Nanobody design against a BrxA/BrxB family bacilliredoxin

The target was a bacterial bacilliredoxin of the BrxA/BrxB family, a group of small redox proteins related to thioredoxin, and the binder was a 112-residue nanobody.

Target sequence: MSMSFNQYMRDSIQPMRDDLTSIGFQELMTPEEVEATLPTAKGTALVVVNSVCGCAAGQCRPGVAQALQNEIAPDHLFTVFAGQEKEATAKAREYFAPYPPSSPSIALMKDGELVHFIERHSVENRSAAEIAAELKEVFDRFCK

Starting nanobody: EVQLVESGGGLVQAGGSLRLSCVASGIDVGDELFAWYRQPPGNERDWVATIEYLGTAYADSVKGRFTVSRDNAKNTLYLQMNSLEPEDTATYYCWDFEGDIWGQGTLVTVSS

This is the structural model for those sequences.
Amino acid sequence: MSMSFNQYMRDSIQPMRDDLTSIGFQELMTPEEVEATLPTAKGTALVVVNSVCGCAAGQCRPGVAQALQNEIAPDHLFTVFAGQEKEATAKAREYFAPYPPSSPSIALMKDGELVHFIERHSVENRSAAEIAAELKEVFDRFCK
Amino acid sequence: EVQLVESGGGLVQAGGSLRLSCVASGIDVGDELFAWYRQPPGNERDWVATIEYLGTAYADSVKGRFTVSRDNAKNTLYLQMNSLEPEDTATYYCWDFEGDIWGQGTLVTVSS
């Protein structure tokens, strides 16, 4: 990759990362970080598979941000970035069986086990508000 | 399965124009990040242009001469190449960023 492509991607991607980190998400950048974090996090963890695509920007990230205004919310917020941290993303997806890889996607885990998953196709077919409504209901159910 | 197929390459005189196409199947071009790369003879692949949902970007060597676009109805990406120079001679590839899928390439030869 040329330096100009790498610079373009860094500048283009950073706002997409900021959309999640500014509201409390911890980025998992390596497969070692994922393995140390997802199976061992006590309580509930929301894991967002972030993406450069338009439905991540228009629907997934805004929907997640809106959902986190719920009175009941997950204990932990994590994210991996598909296409950027490919190995971290692949490692995180091991905990989302039986769902095939898709991005963006949203996982809720409880004590290291997957309890809810929203696939790319469910994100792209709905509004941010509809995604937020589903997540709030799921938070009420699993996050106490 | 995602597939990308480039076409439109050929022989053109310096100063001329060509439009390359990349037909995608198994993926919607309107929402994804795609790029054009080129591989000059005996060299590595170089980034040419990117198109994503927010806009486009270009390598300095092609700015003002090349334009990337898409036609969602045909699920096709385009690279319009104007004011071609012999240094633009290369095999041109389209690339799906998230899937890491490459097309087979289309050869562009720019003669003096």

The site on the target combined a largely hydrophobic helical face (S4, F5, Y8, M9), a cysteine-containing stretch from S51 to A57, loop residues A82, G83, Q84 and S103, and the charged helical residues K86, R120 and E124. Numbering is sequential along each chain and follows no antibody scheme.

All structures and outcomes here were computed, and none was confirmed by experiment. Each trial was compared with the best design at that point, called the template.

Trial 1. For E32W+W95S, the predicted binding verdict was strongly unfavorable. In the template, E32 in CDR1 formed a salt bridge with target R120, and W95 in CDR3 lay against target F5. The variant could not be placed reliably on the target. Serine would leave F5 without an aromatic partner, and tryptophan might crowd R120, but the two effects could not be separated.

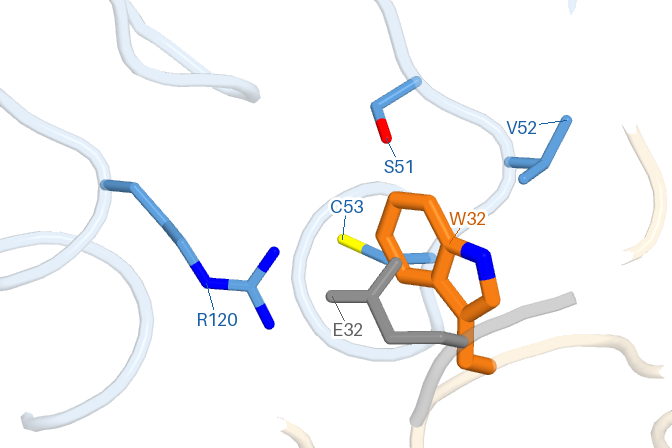
E32W is shown near target S51, V52, C53 and R120, with the old side chain in gray, the new one in orange and target residues in blue. In every panel, a dashed line is a polar contact in that particular model; a bond that most other predictions lack is treated as absent in the text.

Trial 2. The model estimated that Y53K+W95A greatly diminished binding. Y53 in CDR2 had covered target C53, G54 and A57, small residues suited to a flat ring and with no charge to pair with lysine. No dependable complex emerged. This was another large decline involving a small residue in place of W95, which suggested that its contact with target F5 mattered, although each time a second edit could have been responsible.

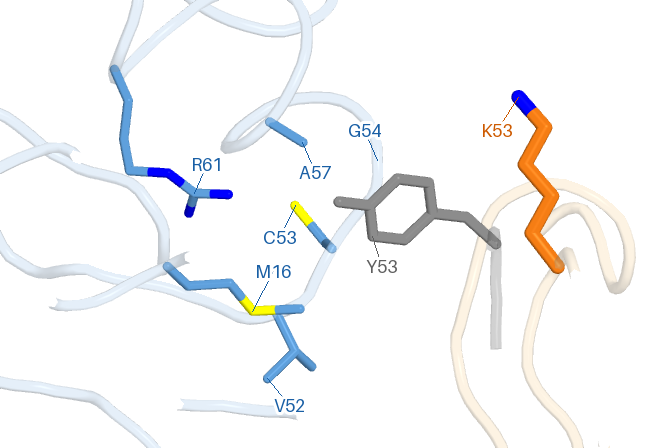
Y53K is shown with target M16, V52, C53, G54, A57 and R61.

Trial 3. In the D31K+E98D variant, the binder's predicted hold on the target was far weaker. D31 in CDR1 had hydrogen-bonded to the backbone of target G54 and C55 and formed a salt bridge with R120, despite the nearby negative charge of E124. E98 in CDR3 had hydrogen-bonded to target S51, S103 and the V52 backbone. The variant's position was uncertain. Lysine would put a positive charge beside R120, while aspartate, one carbon shorter than glutamate, might fall short of E98's partners.

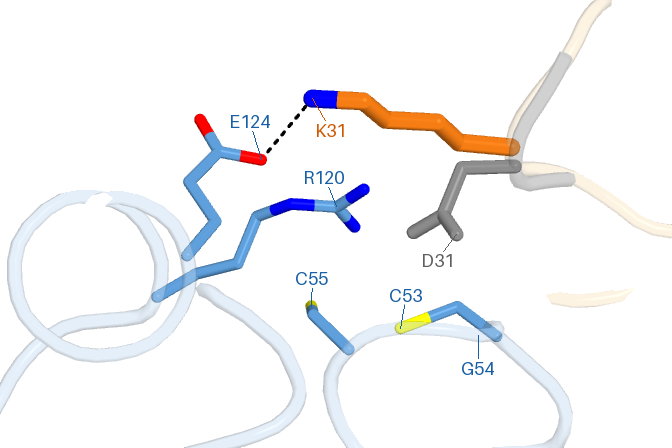
D31K is shown among target C53, G54, C55, R120 and E124.

Trial 4. Looking at L33E, the computed verdict on binding was sharply unfavorable. L33 in CDR1 had nestled against target M9 and V52, and this edit alone left the model unable to settle on a complex. The likely cause was the cost of burying a carboxylate between nonpolar side chains, where it would lose its water and find no compensating partner.

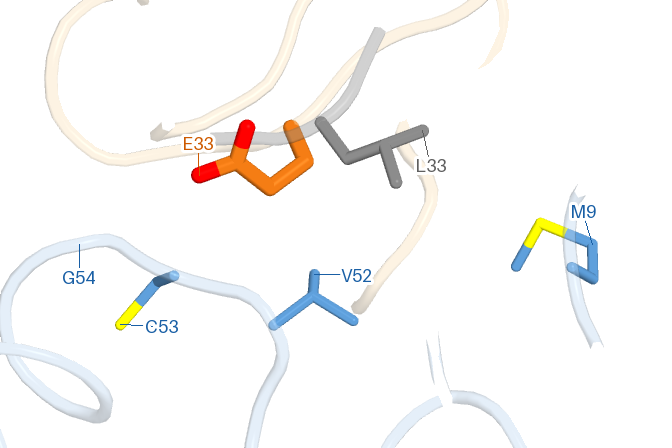
L33E is shown beside target M9, V52, C53 and G54.

Trial 5. The model estimated that E52S+F97H left binding about the same. E52 in CDR2 had hydrogen-bonded to target Y8 and S12, whereas serine only grazed Y8. In CDR3, histidine kept the contacts of F97 with target M9, V52, G83 and Q84, and added hydrogen bonds to Q84 and the G83 backbone. Binder E98 lost its bond to the target V52 backbone. Gains and losses may have cancelled, and the template was unchanged.

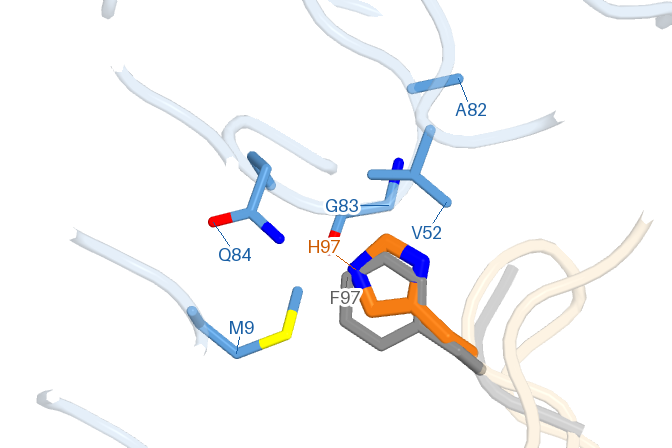
F97H is shown with target M9, V52, A82, G83 and Q84.

Trial 6. In the E52D+F97Y variant, the binder's hold was predicted to be stronger, and it became the template. Aspartate gave up the bonds of E52 to target Y8 and S12 and made no consistent contact. Tyrosine stayed against target M9, V52 and G83, also reached F5, and hydrogen-bonded to Q84 and the G83 backbone. A ring with a polar tip plausibly suited this spot, where a hydrophobic patch meets a polar loop. The contacts pointed to Y97, though neither edit was tested alone.

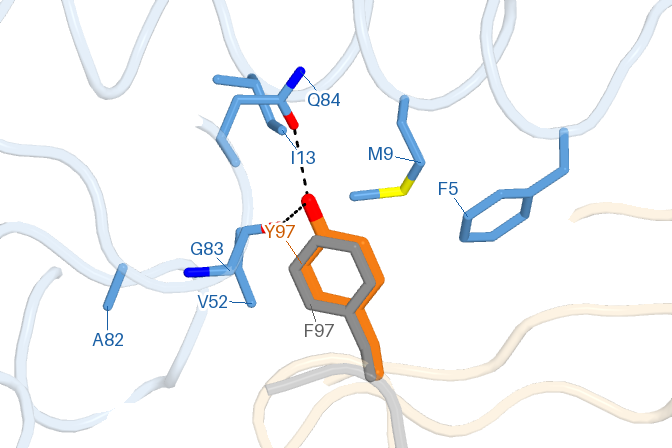
F97Y is shown among target F5, M9, I13, V52, A82, G83 and Q84.

Trial 7. For D31E+Y97S, the predicted verdict was heavily unfavorable, and no credible binding arrangement was found. Glutamate kept the charge of D31, but its extra length may have misaligned the bonds to the backbone of target G54 and C55. Serine kept a hydroxyl but lacked the ring that had carried it past target M9 and V52 to Q84. Preserving a functional group without its reach was apparently insufficient at one or both positions.

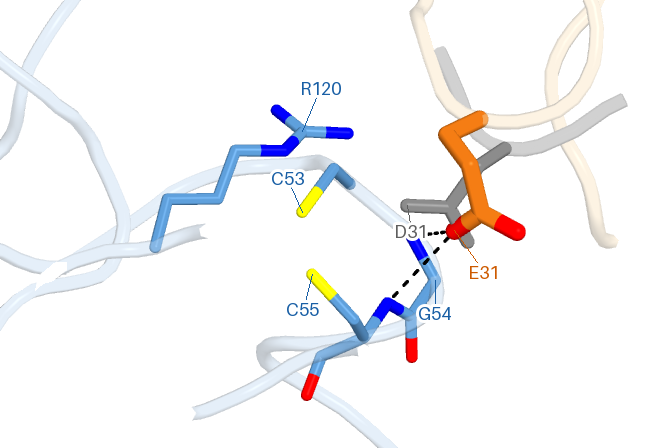
D31E is shown next to target C53, G54, C55 and R120.

Trial 8. The model estimated that L33R+E98D reduced binding severely, and it could not position the variant with any certainty. Arginine brought a long, charged side chain to the spot where leucine had met target M9 and V52. Together with trial 4, this suggested that the patch disliked charge of either sign. However, shortening E98 could also have broken its bonds to target S51 and S103.

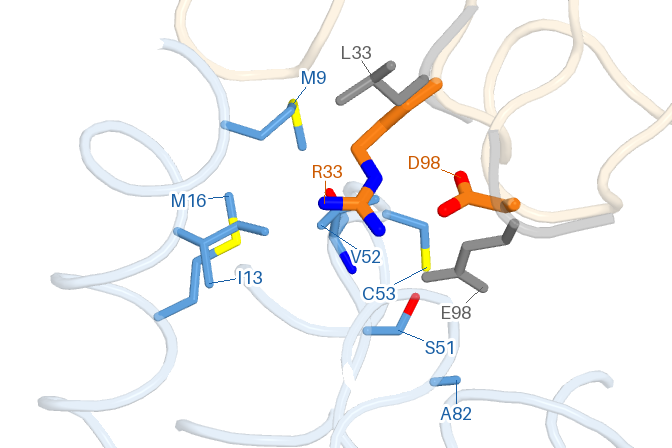
L33R+E98D, laid onto the earlier design's pose, is shown with target M9, I13, M16, S51, V52, C53 and A82.

Trial 9. In the D31N+T50F variant, the modelled hold on the target was weaker. Asparagine kept only the backbone-to-backbone hydrogen bond with target G54, losing the R120 salt bridge and the other contacts of D31. In CDR2, T50 had touched target Y8, and phenylalanine reached both Y8 and F5. Meanwhile, binder L33 lost contact with target V52, and binder Y97 with target G83. The missing charge may have outweighed the added aromatic contact, or the larger ring may have shifted the binder.

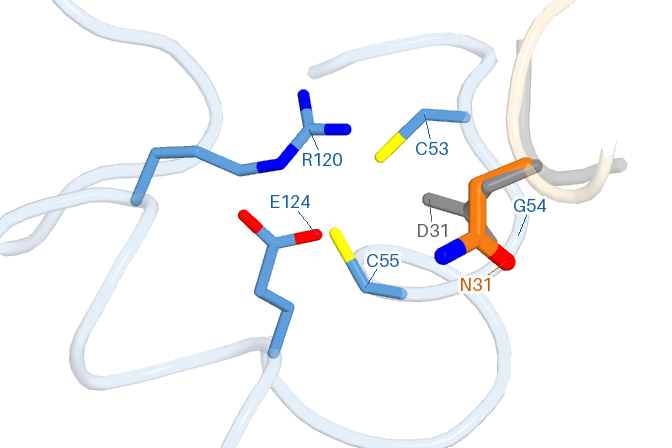
D31N is shown with target C53, G54, C55, R120 and E124.

Trial 10. Looking at D31F+E98A, the computed binding verdict was very unfavorable. Both edits replaced a carboxylate with a side chain unable to form hydrogen bonds, and no trustworthy complex resulted. Phenylalanine could not supply the salt bridge to target R120, and alanine could not engage target S51 or S103. The result fitted a need for polar anchors here without showing which mattered more.

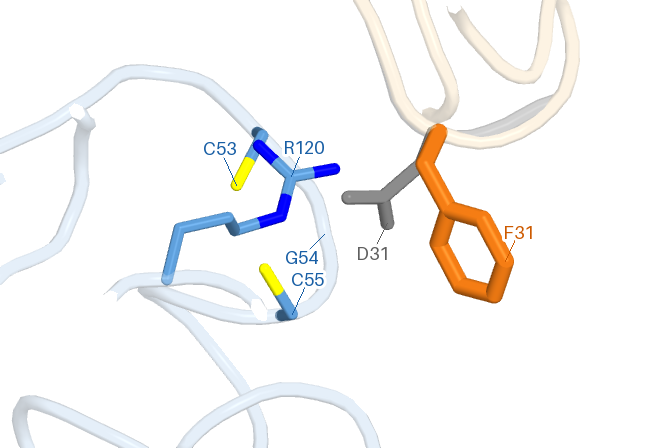
D31F is shown beside target C53, G54, C55 and R120.

Trial 11. The model estimated that A57D+Y97T cut binding drastically. The binder's A57, in CDR2, had rested against target Y8, and aspartate put a charge next to that ring. Threonine, like serine earlier, was probably too short to reproduce the contacts of Y97 with target F5, M9 and Q84. The variant had no well-defined placement, so both explanations remained inferences.

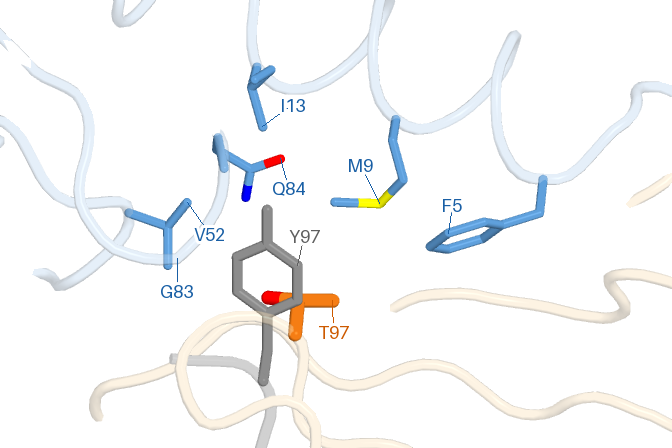
Y97T is shown among target F5, M9, I13, V52, G83 and Q84.

Trial 12. In the Y53R+Y97F variant, the predicted hold was much weaker, with no reliable docking geometry. Phenylalanine lacked the hydroxyl available for bonding to target G83 and Q84, but it had been tolerated in the starting design, albeit alongside E52. That cast more suspicion on arginine, which, like lysine in trial 2, replaced the ring over target C53, G54 and A57 with a flexible, positive side chain.

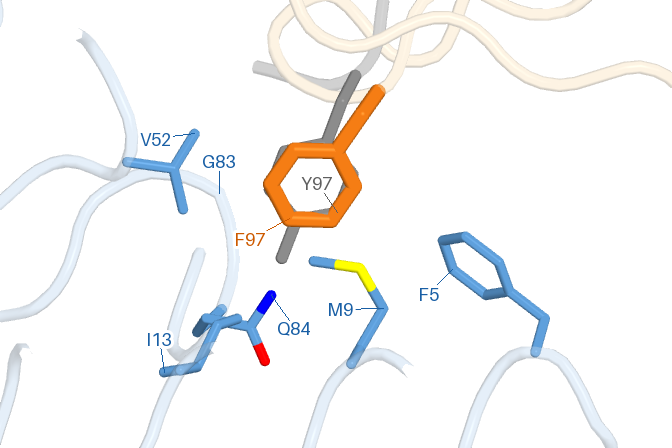
Y97F is shown with target F5, M9, I13, V52, G83 and Q84.

Trial 13. For L33F+D100Y, the predicted verdict was strongly unfavorable, and the binder's position was unresolved. Phenylalanine kept position 33 hydrophobic, but its rigid ring may not have fitted between target M9 and V52 as leucine did. In CDR3, tyrosine removed the charge behind the salt bridge from D100 to target K86. Either change could have accounted for the decline.

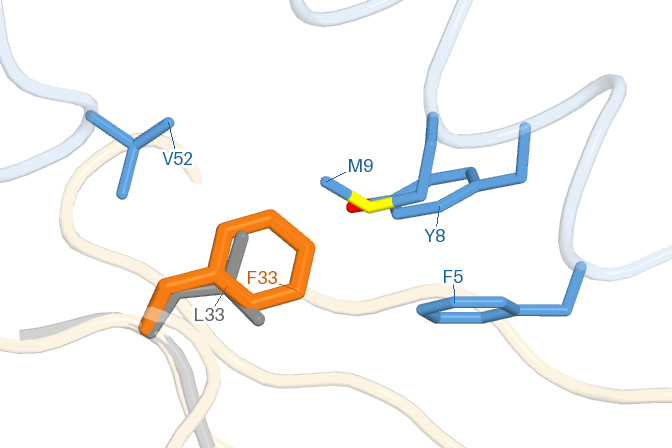
L33F is shown near target F5, Y8, M9 and V52.

Trial 14. The model estimated that D28N did not appreciably change binding. This CDR1 position had no persistent contact with the target as either aspartate or asparagine, which probably explained its tolerance. Binder D31 lost its contact with target C53 at no evident cost. The edit was not adopted in this trial.

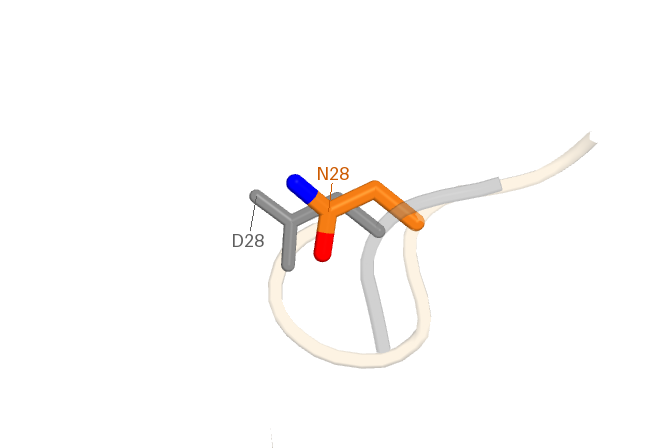
D28N is shown with no target residue close enough to be drawn.

Trial 15. In the D28N+E32I variant, the binder's hold was computed to be stronger, and both edits entered the template. N28 only brushed target E124. Isoleucine traded the salt bridge of E32 for nonpolar contact with target R120. Binder Y97 gained contact with target Q84 but lost G83, and binder D31 lost target C53. Since D28N alone was neutral, the gain probably came from E32I, alone or in combination with it. With D31 already pairing with R120, a second acid may have been less useful than a hydrophobic neighbor, especially near E124.

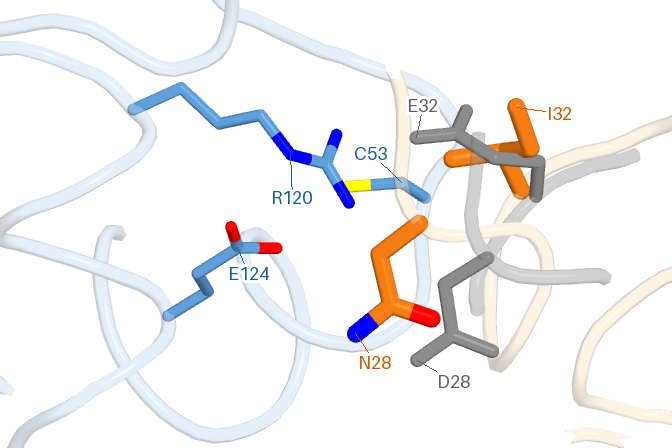
D28N+E32I is shown with target C53, R120 and E124.

Trial 16. Looking at A57L, the predicted binding verdict was favorable, and the edit was carried forward. Leucine lay against target Y8, as alanine had, and probably covered more of the ring. Binder T50 gained contact with target F5, while framework residue W47 lost target S4, suggesting a small adjustment along the helix. As a single edit, this directly supported a larger aliphatic side chain at binder position 57.

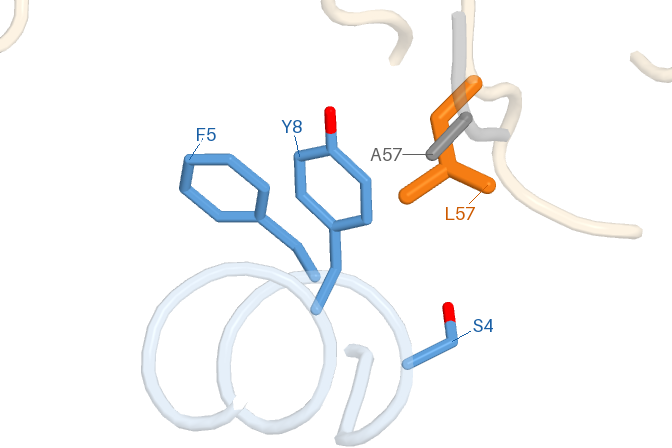
A57L is shown beside target S4, F5 and Y8.

The best design overall came from trial 16 and carried D28N+E32I+E52D+A57L+F97Y. Its predicted binding was far better than that of the starting nanobody, and its interface was modelled with confidence. In that structure, binder D52 hydrogen-bonded to target Y8, a contact not seen consistently when the edit was introduced.

Final nanobody: EVQLVESGGGLVQAGGSLRLSCVASGINVGDILFAWYRQPPGNERDWVATIDYLGTLYADSVKGRFTVSRDNAKNTLYLQMNSLEPEDTATYYCWDYEGDIWGQGTLVTVSS

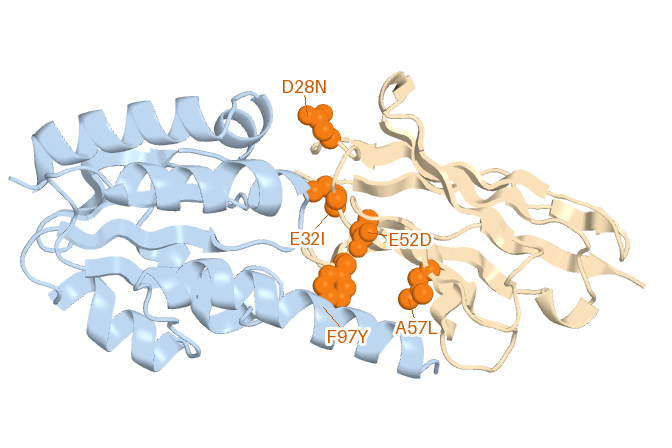
The whole final complex is shown with the target in pale blue, the binder in pale orange and the side chains that differ from the start as orange spheres.

Overall, the predictions favored hydrophobic cover for the target's helical face. Binder W47, T50, W95 and Y97 gathered around target F5, binder L57 met target Y8, and binder L33 sat against target M9 and V52. Position 97 did best as tyrosine, whose hydroxyl could reach target Q84, while a flat ring at binder position 53 suited target C53, G54 and A57. The favored polar anchors were acids of particular lengths: aspartate at 31 for target R120 and the backbone around G54 and C55, glutamate at 98 for target S51, S103 and the V52 backbone, and aspartate at 100 for target K86. At binder position 32, isoleucine was preferred to another acid beside R120, while positions 28 and 52 appeared more tolerant.

The predictions argued most directly against an acid at binder position 33. With less certainty, because those edits came in pairs, they also disfavored arginine or phenylalanine at 33, positive charge at 53, an acid at 57, small residues at 95 or 97, and replacement of D31, E98 or D100.